The target is phosphoribosylglycinamide formyltransferase from Myxococcota, or possibly one domain of it.

Target sequence: MSDDLLGRVRAIIEALPETSEKLSHGSPTWWGGKRTFATFHSGSYDEGRPGVWIKLPEGAQEDLIATDPDRFYRPKYLGHKGWVGVRLVPRANWAEVESLLVEGYTTVAPKRALDQLK

The binder is a nanobody (VHH) of 121 residues.

Starting sequence: QVQLVESGGGVVQPGRSLRLSCAASGFKFLFRRTGWYRQAPGKQRELVARISGILGDTNYADSVKGRFTISRDNSKNTMYLQMNSLKPEDTAVYYCAALRFGGSSDEPDYWGQGTQVTVSS

A model of the two together, with the target as the first chain:
């Protein structure tokens, strides 16, 4: 329960308006309204290291990876669309993870949901 | 428009306490990293404390750990800095700030006007 990485990602996302969760290809995946912005992977695509993949604005993936390639990576399947992989081990920076998840959410959420963040 | 307004500064003797408040409009503290910074005369502005939005994780400058506590009341959209065991070196203008979304940057996007805290005999 404590150190439940998926549970912490869920706690962040569930606080945001108009989000939903479904499995996509076996992985927990989140929508902001009608569009996806995040998916959690337990480690099969990153040498056993759990991570969250987040849809971010153009350029952000490259900037994050250049800043810290130990924590940020180009995820399989979605990396070419600008998504970033965020490693949650050995020690996640949860303030940063939250900030990125909220930013990802804002790229897809409907205007009425975005207005609730104000 | 995003606005941040600090209050609660004043003149106090060493060893006393003050509580600063920051009221925000145009955004909710629940959804954004925010914090307190301070600037003493002739020095650069420095981080005092930060708090994340949803999870409420905190980070403090070493010089204030154990003495200062950042908190907020999301229903009032207000952030606080409880400053205990004040020392003369805590004398500064204190600013509340809101950080930009996005991962690796810790630089604030918005600043309040500041409130003076003076610790002297």

The site on the target is mostly helical. It combines nonpolar side chains, including Ile12, Leu16, Trp94, Val102 and Leu117, with polar and charged ones such as Arg8, Glu98 and Ser99. All three binding loops of the nanobody, CDR1, CDR2 and CDR3, reach it. Residues are numbered sequentially along each chain, without an antibody numbering scheme.

All structures and outcomes here are computed rather than measured. Each variant is built on the running best, initially the starting design, and compared with it.

## Variant 1: K28F

The K28F mutation severely compromises predicted affinity for the target. In CDR1, Lys28 lies against the target's Leu117 and Lys118, hydrogen-bonds to the backbone of target Gln116, and forms a backbone-to-backbone hydrogen bond with Leu117. With phenylalanine, the binder cannot be placed reliably. A rigid ring with no hydrogen-bonding group may be a poor substitute for lysine's flexible chain and amine.

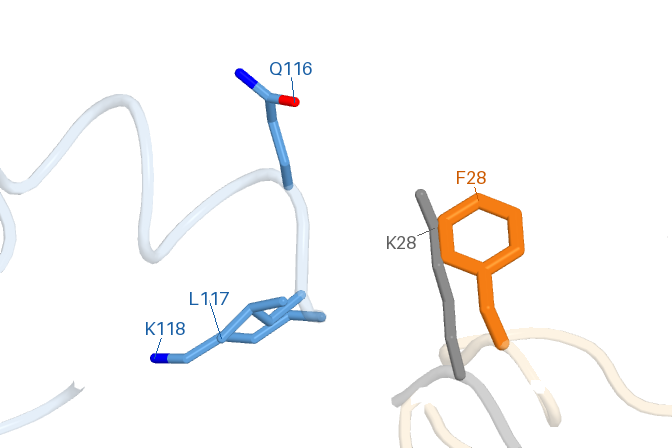
K28F beside target Gln116, Leu117 and Lys118, with the old side chain gray, the new one orange and target residues blue. Throughout, dashed lines are the polar contacts of just the one model drawn; the discussion ignores those that don't recur across predictions.

## Variant 2: G53P and L55D

With G53P and L55D in place, the binder is expected to bind far worse. Both CDR2 residues originally hydrogen-bond through their backbones to target Glu98, and Leu55 rests against target Ile12 and Trp94. The variant has no dependable modelled position. Proline lacks a backbone NH, while aspartate brings charge to a nonpolar patch, so either swap could be responsible.

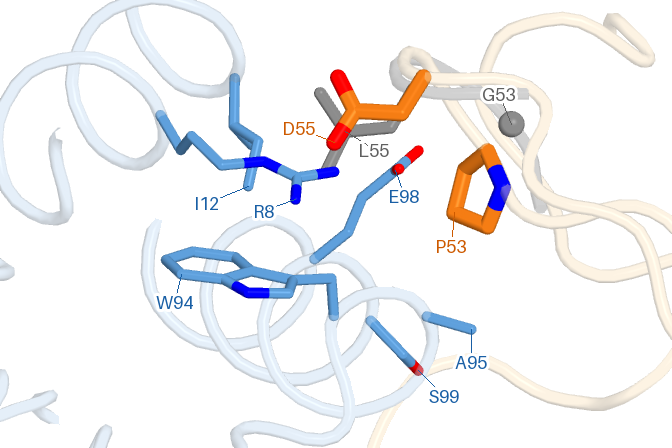
G53P and L55D laid onto the earlier pose, near target Ile12, Trp94 and Glu98.

## Variant 3: I54Y

If the binder undergoes I54Y, its complex is predicted to form much less readily. Ile54 of CDR2 nestles among the target's Ile12, Ala15, Leu16 and Glu98, with its backbone hydrogen-bonded to Glu98. Tyrosine leaves the docking uncertain, perhaps because its ring is too large for this space.

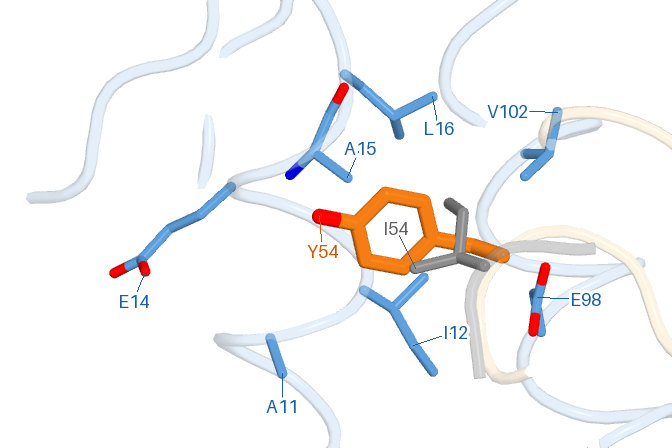
I54Y laid onto the earlier pose, near target Ile12, Ala15, Leu16 and Glu98.

## Variant 4: G26Y

Relative to the running best, G26Y leaves the modelled association about the same. Glycine and tyrosine at this CDR1 position both only graze target Lys118, which suggests that the added ring has little to engage. The swap is not kept.

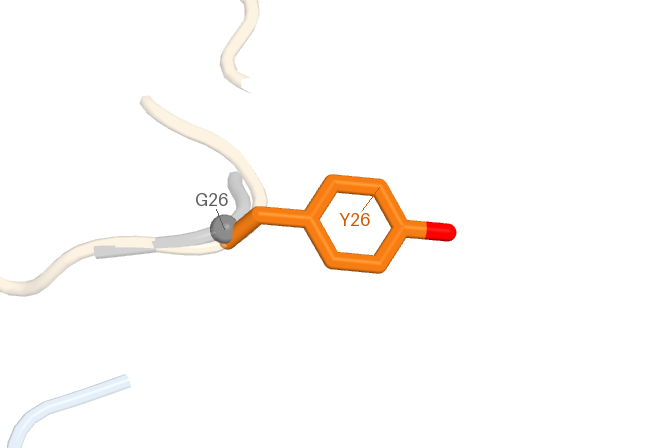
G26Y, with no target residue close enough to be drawn.

## Variant 5: K28T

Swap in K28T and the nanobody ends up a much weaker predicted binder. Threonine merely brushes target Leu117 and Lys118, and the hydrogen bonds to Gln116 and Leu117 disappear. A new contact between binder Phe101 and target Leu117 does not compensate. Threonine is polar, but probably too short to take over lysine's role.

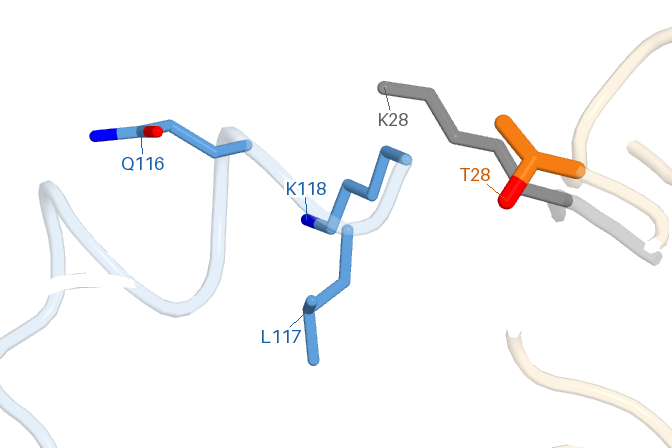
K28T beside target Gln116, Leu117 and Lys118.

## Variant 6: F27D and I54N

Two changes are made to the binder: F27D and I54N. The predicted outcome for binding is a steep decline. Phe27 of CDR1 only skims target Leu117 and Lys118, whereas binder Ile54 sits against the nonpolar patch around target Ile12. Both swaps trade a hydrophobic side chain for a polar one, but no trustworthy arrangement emerges, and this variant cannot separate their effects.

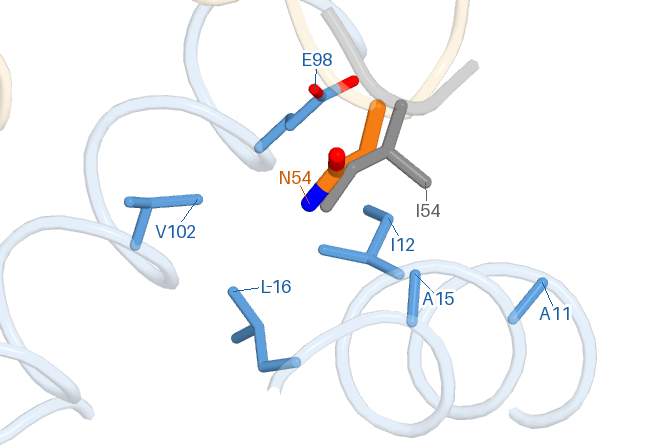
I54N laid onto the earlier pose, near target Ala11, Ile12, Ala15 and Leu16.

## Variant 7: F31W and S52P

The F31W and S52P mutations sharply reduce computed affinity. Beforehand, Phe31 of CDR1 leans on target Leu16 and Leu117, and Ser52 of CDR2 meets target Ala95. Afterwards, the binder's placement is too uncertain to read contacts from. Tryptophan might crowd the leucines, or proline might distort CDR2.

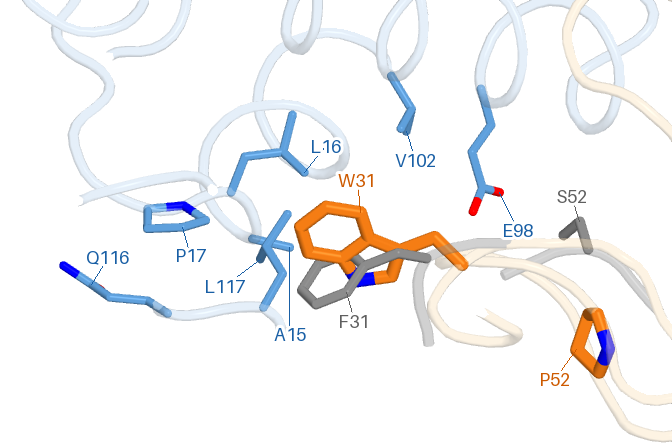
F31W and S52P with target Leu16, Glu98 and Leu117.

## Variant 8: I54N

With I54N alone in place, the binder is predicted to bind far worse. Asparagine keeps the backbone hydrogen bond to target Glu98, still touches Ala15 and adds a hydrogen bond to the backbone of Ala11, but loses isoleucine's close fit against Ile12, Leu16 and Glu98. Elsewhere, binder Phe31 and Arg33 gain contacts with target Ala15 and Ser99 respectively, and binder Ser52 hydrogen-bonds to Glu98.

The likely lesson is that new hydrogen bonds, which must compete with water, need not repay the loss of a well-fitted hydrophobic side chain.

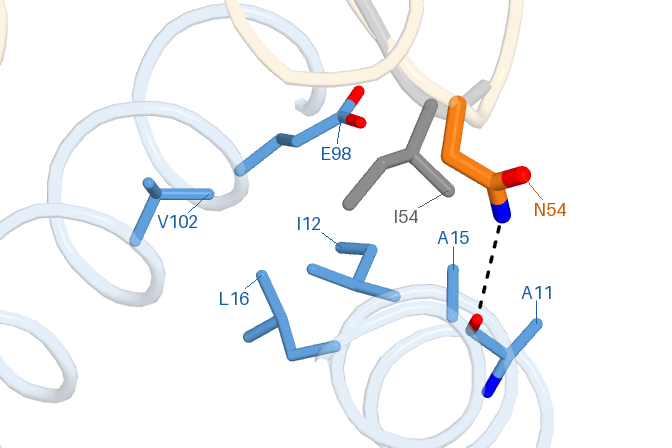
I54N among target Ala11, Ile12, Ala15, Leu16 and Glu98.

## Variant 9: G53I and R100Q

If the binder undergoes G53I and R100Q, its complex is expected to form far less readily. The backbone of binder Gly53 hydrogen-bonds to target Glu98, while Arg100 of CDR3 scarcely reaches target Ser99. The variant finds no convincing position on the target. A branched side chain at 53 may obstruct the approach to Glu98, though R100Q could also contribute.

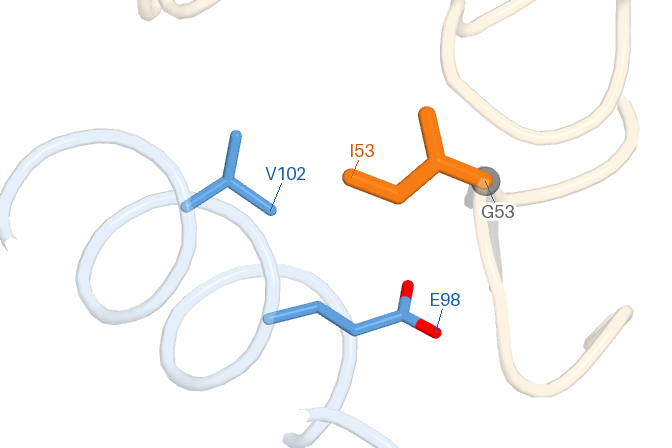
G53I near target Glu98 and Val102.

## Variant 10: F31A and G103V

Relative to the running best, F31A with G103V greatly weakens the predicted association. Alanine removes the ring that meets target Leu16 and Leu117. Valine adds bulk in CDR3, where Gly103 lightly touches target Leu64, Glu96, Leu100 and Glu103. The new contacts cannot be established, so lost nonpolar surface and a restricted loop both remain possible causes.

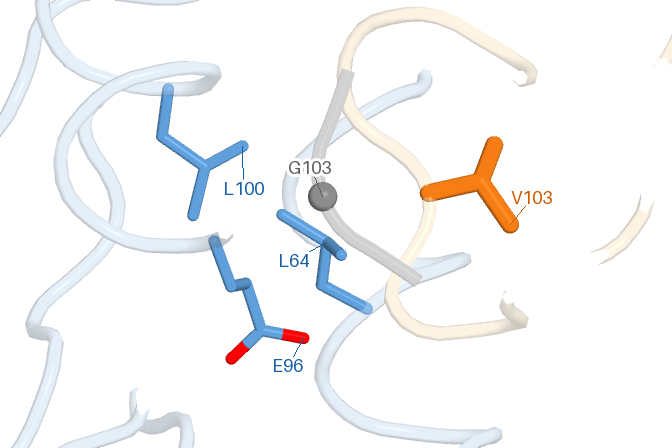
G103V near target Leu64, Glu96 and Leu100.

## Variant 11: F27M and K28D

Swap in F27M and K28D, and modelled binding ends up much weaker. Met27 stays marginal, grazing target Lys118 but no longer Leu117. Asp28 exchanges lysine's contacts for a backbone-to-backbone hydrogen bond with target Lys118, while binder Phe101 gains contact with Leu117. The result fits the earlier losses on replacing Lys28, although F27M may share the blame.

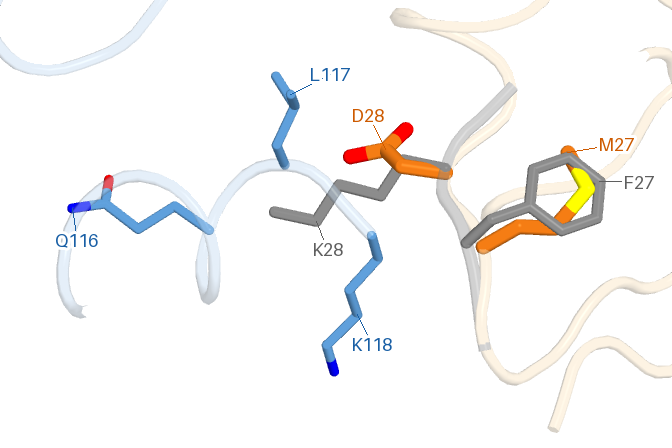
F27M and K28D beside target Gln116, Leu117 and Lys118.

## Variant 12: F101L

A change is made to the binder: F101L. The predicted outcome for binding is an improvement. Both side chains at this CDR3 position rest against target Val102, so the contacts do not explain the gain. The smaller leucine may simply fit the helix surface more comfortably. This variant replaces the starting design as the running best.

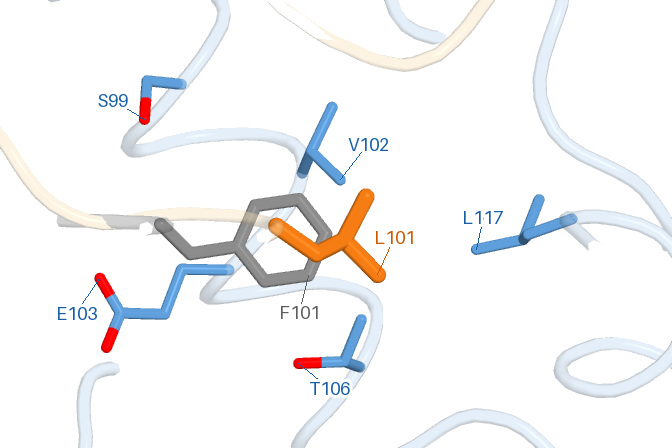
F101L with target Ser99, Val102, Glu103 and Thr106.

## Variant 13: S104T

The S104T mutation leaves predicted affinity essentially unchanged. Ser104 of CDR3 lies against target Glu96, and threonine keeps that contact while also reaching target Leu100. An added contact does not always bring a discernible gain. The running best retains serine.

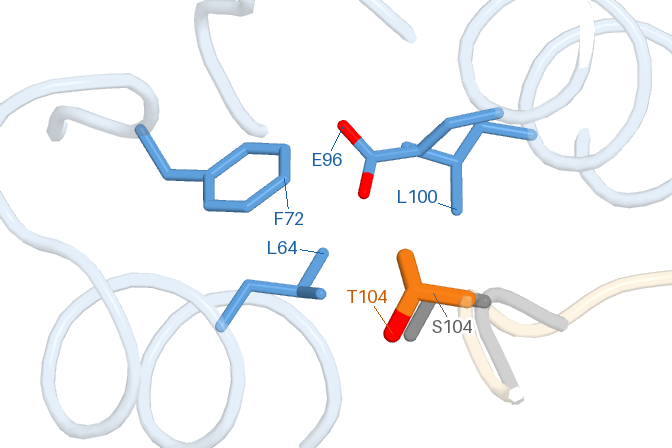
S104T near target Leu64, Phe72, Glu96 and Leu100.

## Variant 14: G103N and S104V

With G103N and S104V in place, the binder is expected to bind better. In the running best, the backbone of Gly103 hydrogen-bonds to target Ser99 and Glu103. Asparagine gives up those bonds and only brushes Ser99. Next door, valine keeps serine's contact with target Glu96 and extends to Leu64 and Leu100, while binder Leu101 now also meets target Glu103.

Covering the target's leucines with a nonpolar side chain plausibly outweighs the lost hydrogen bonds, but neither swap is tested alone. Both are carried forward with F101L in the new running best.

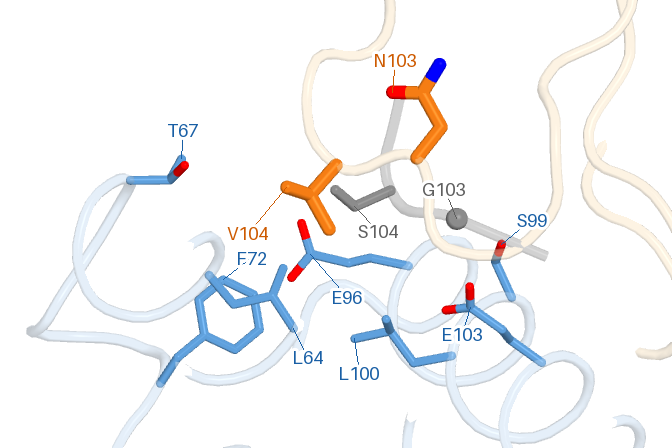
G103N and S104V with target Leu64, Glu96, Ser99, Leu100 and Glu103.

## Variant 15: F31Y and V104S

If the binder undergoes F31Y and V104S, its complex is predicted to form much less readily. Tyrosine preserves phenylalanine's contacts with target Leu16 and Leu117, and binder Lys28 gains a hydrogen bond to the backbone of target Lys118. Serine, however, keeps only target Glu96, releasing Leu64 and Leu100, and binder Leu101 loses target Glu103.

These losses point toward V104S, but placing tyrosine's hydroxyl near nonpolar residues could also carry a cost. Neither swap is kept.

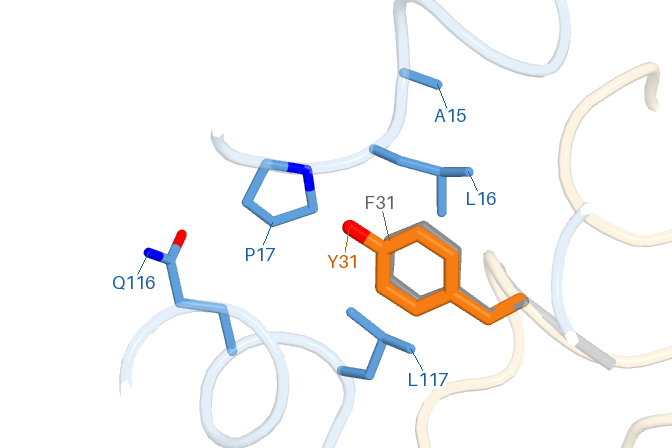
F31Y near target Leu16, Pro17 and Leu117.

## Variant 16: R100K

Relative to the running best, R100K does not appreciably alter the computed association. Arginine and lysine are both positively charged, and each makes only glancing contact with target Ser99, consistent with a peripheral position. The binder keeps Arg100.

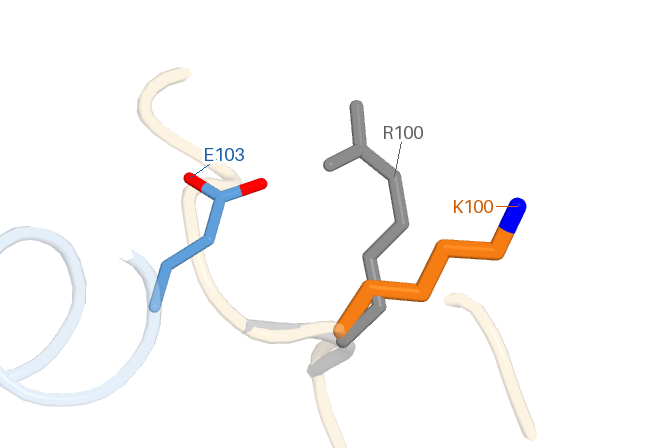
R100K near target Glu103.

## The overall best design

The best design is variant 14, which carries F101L, G103N and S104V. It is predicted to bind far better than the starting design, and its interface is modelled with confidence.

Final sequence: QVQLVESGGGVVQPGRSLRLSCAASGFKFLFRRTGWYRQAPGKQRELVARISGILGDTNYADSVKGRFTISRDNSKNTMYLQMNSLKPEDTAVYYCAALRLGNVSDEPDYWGQGTQVTVSS

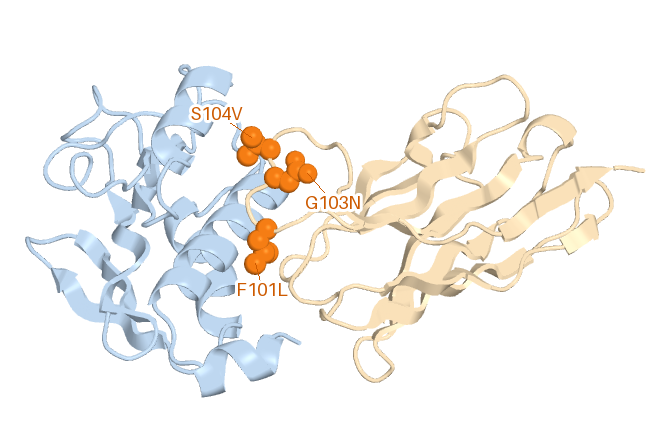
The whole final complex, with the target pale blue, the binder pale orange and side chains that differ from the start as orange spheres.

## What this target wants from a binder

In CDR1, the predictions favor keeping the long, flexible Lys28 along target Gln116 to Lys118, and Phe31 against target Leu16 and Leu117. In CDR2, they favor aliphatic Ile54 and Leu55 on the nonpolar surface around target Ile12, with the backbone of binder residues 53 to 55 free to hydrogen-bond to target Glu98. The evidence is firmest for Lys28 and Ile54, since Phe31, Gly53 and Leu55 are changed only in paired swaps.

The predicted gains come from CDR3. Leucine is preferred to phenylalanine at binder position 101, against target Val102. Val104, accompanied by Asn103, supplies a compact nonpolar side chain for target Leu64 and Leu100, while the backbone of binder Gly102 keeps its hydrogen bond to target Ser99.

The predictions argue against a short or aromatic side chain at binder position 28, and a polar or bulky aromatic one at 54. More tentatively, they discourage proline, added bulk or negative charge in the CDR2 stretch that faces target Glu98. The swaps tried alone at peripheral binder positions 26 and 100 are tolerated but bring no predicted benefit.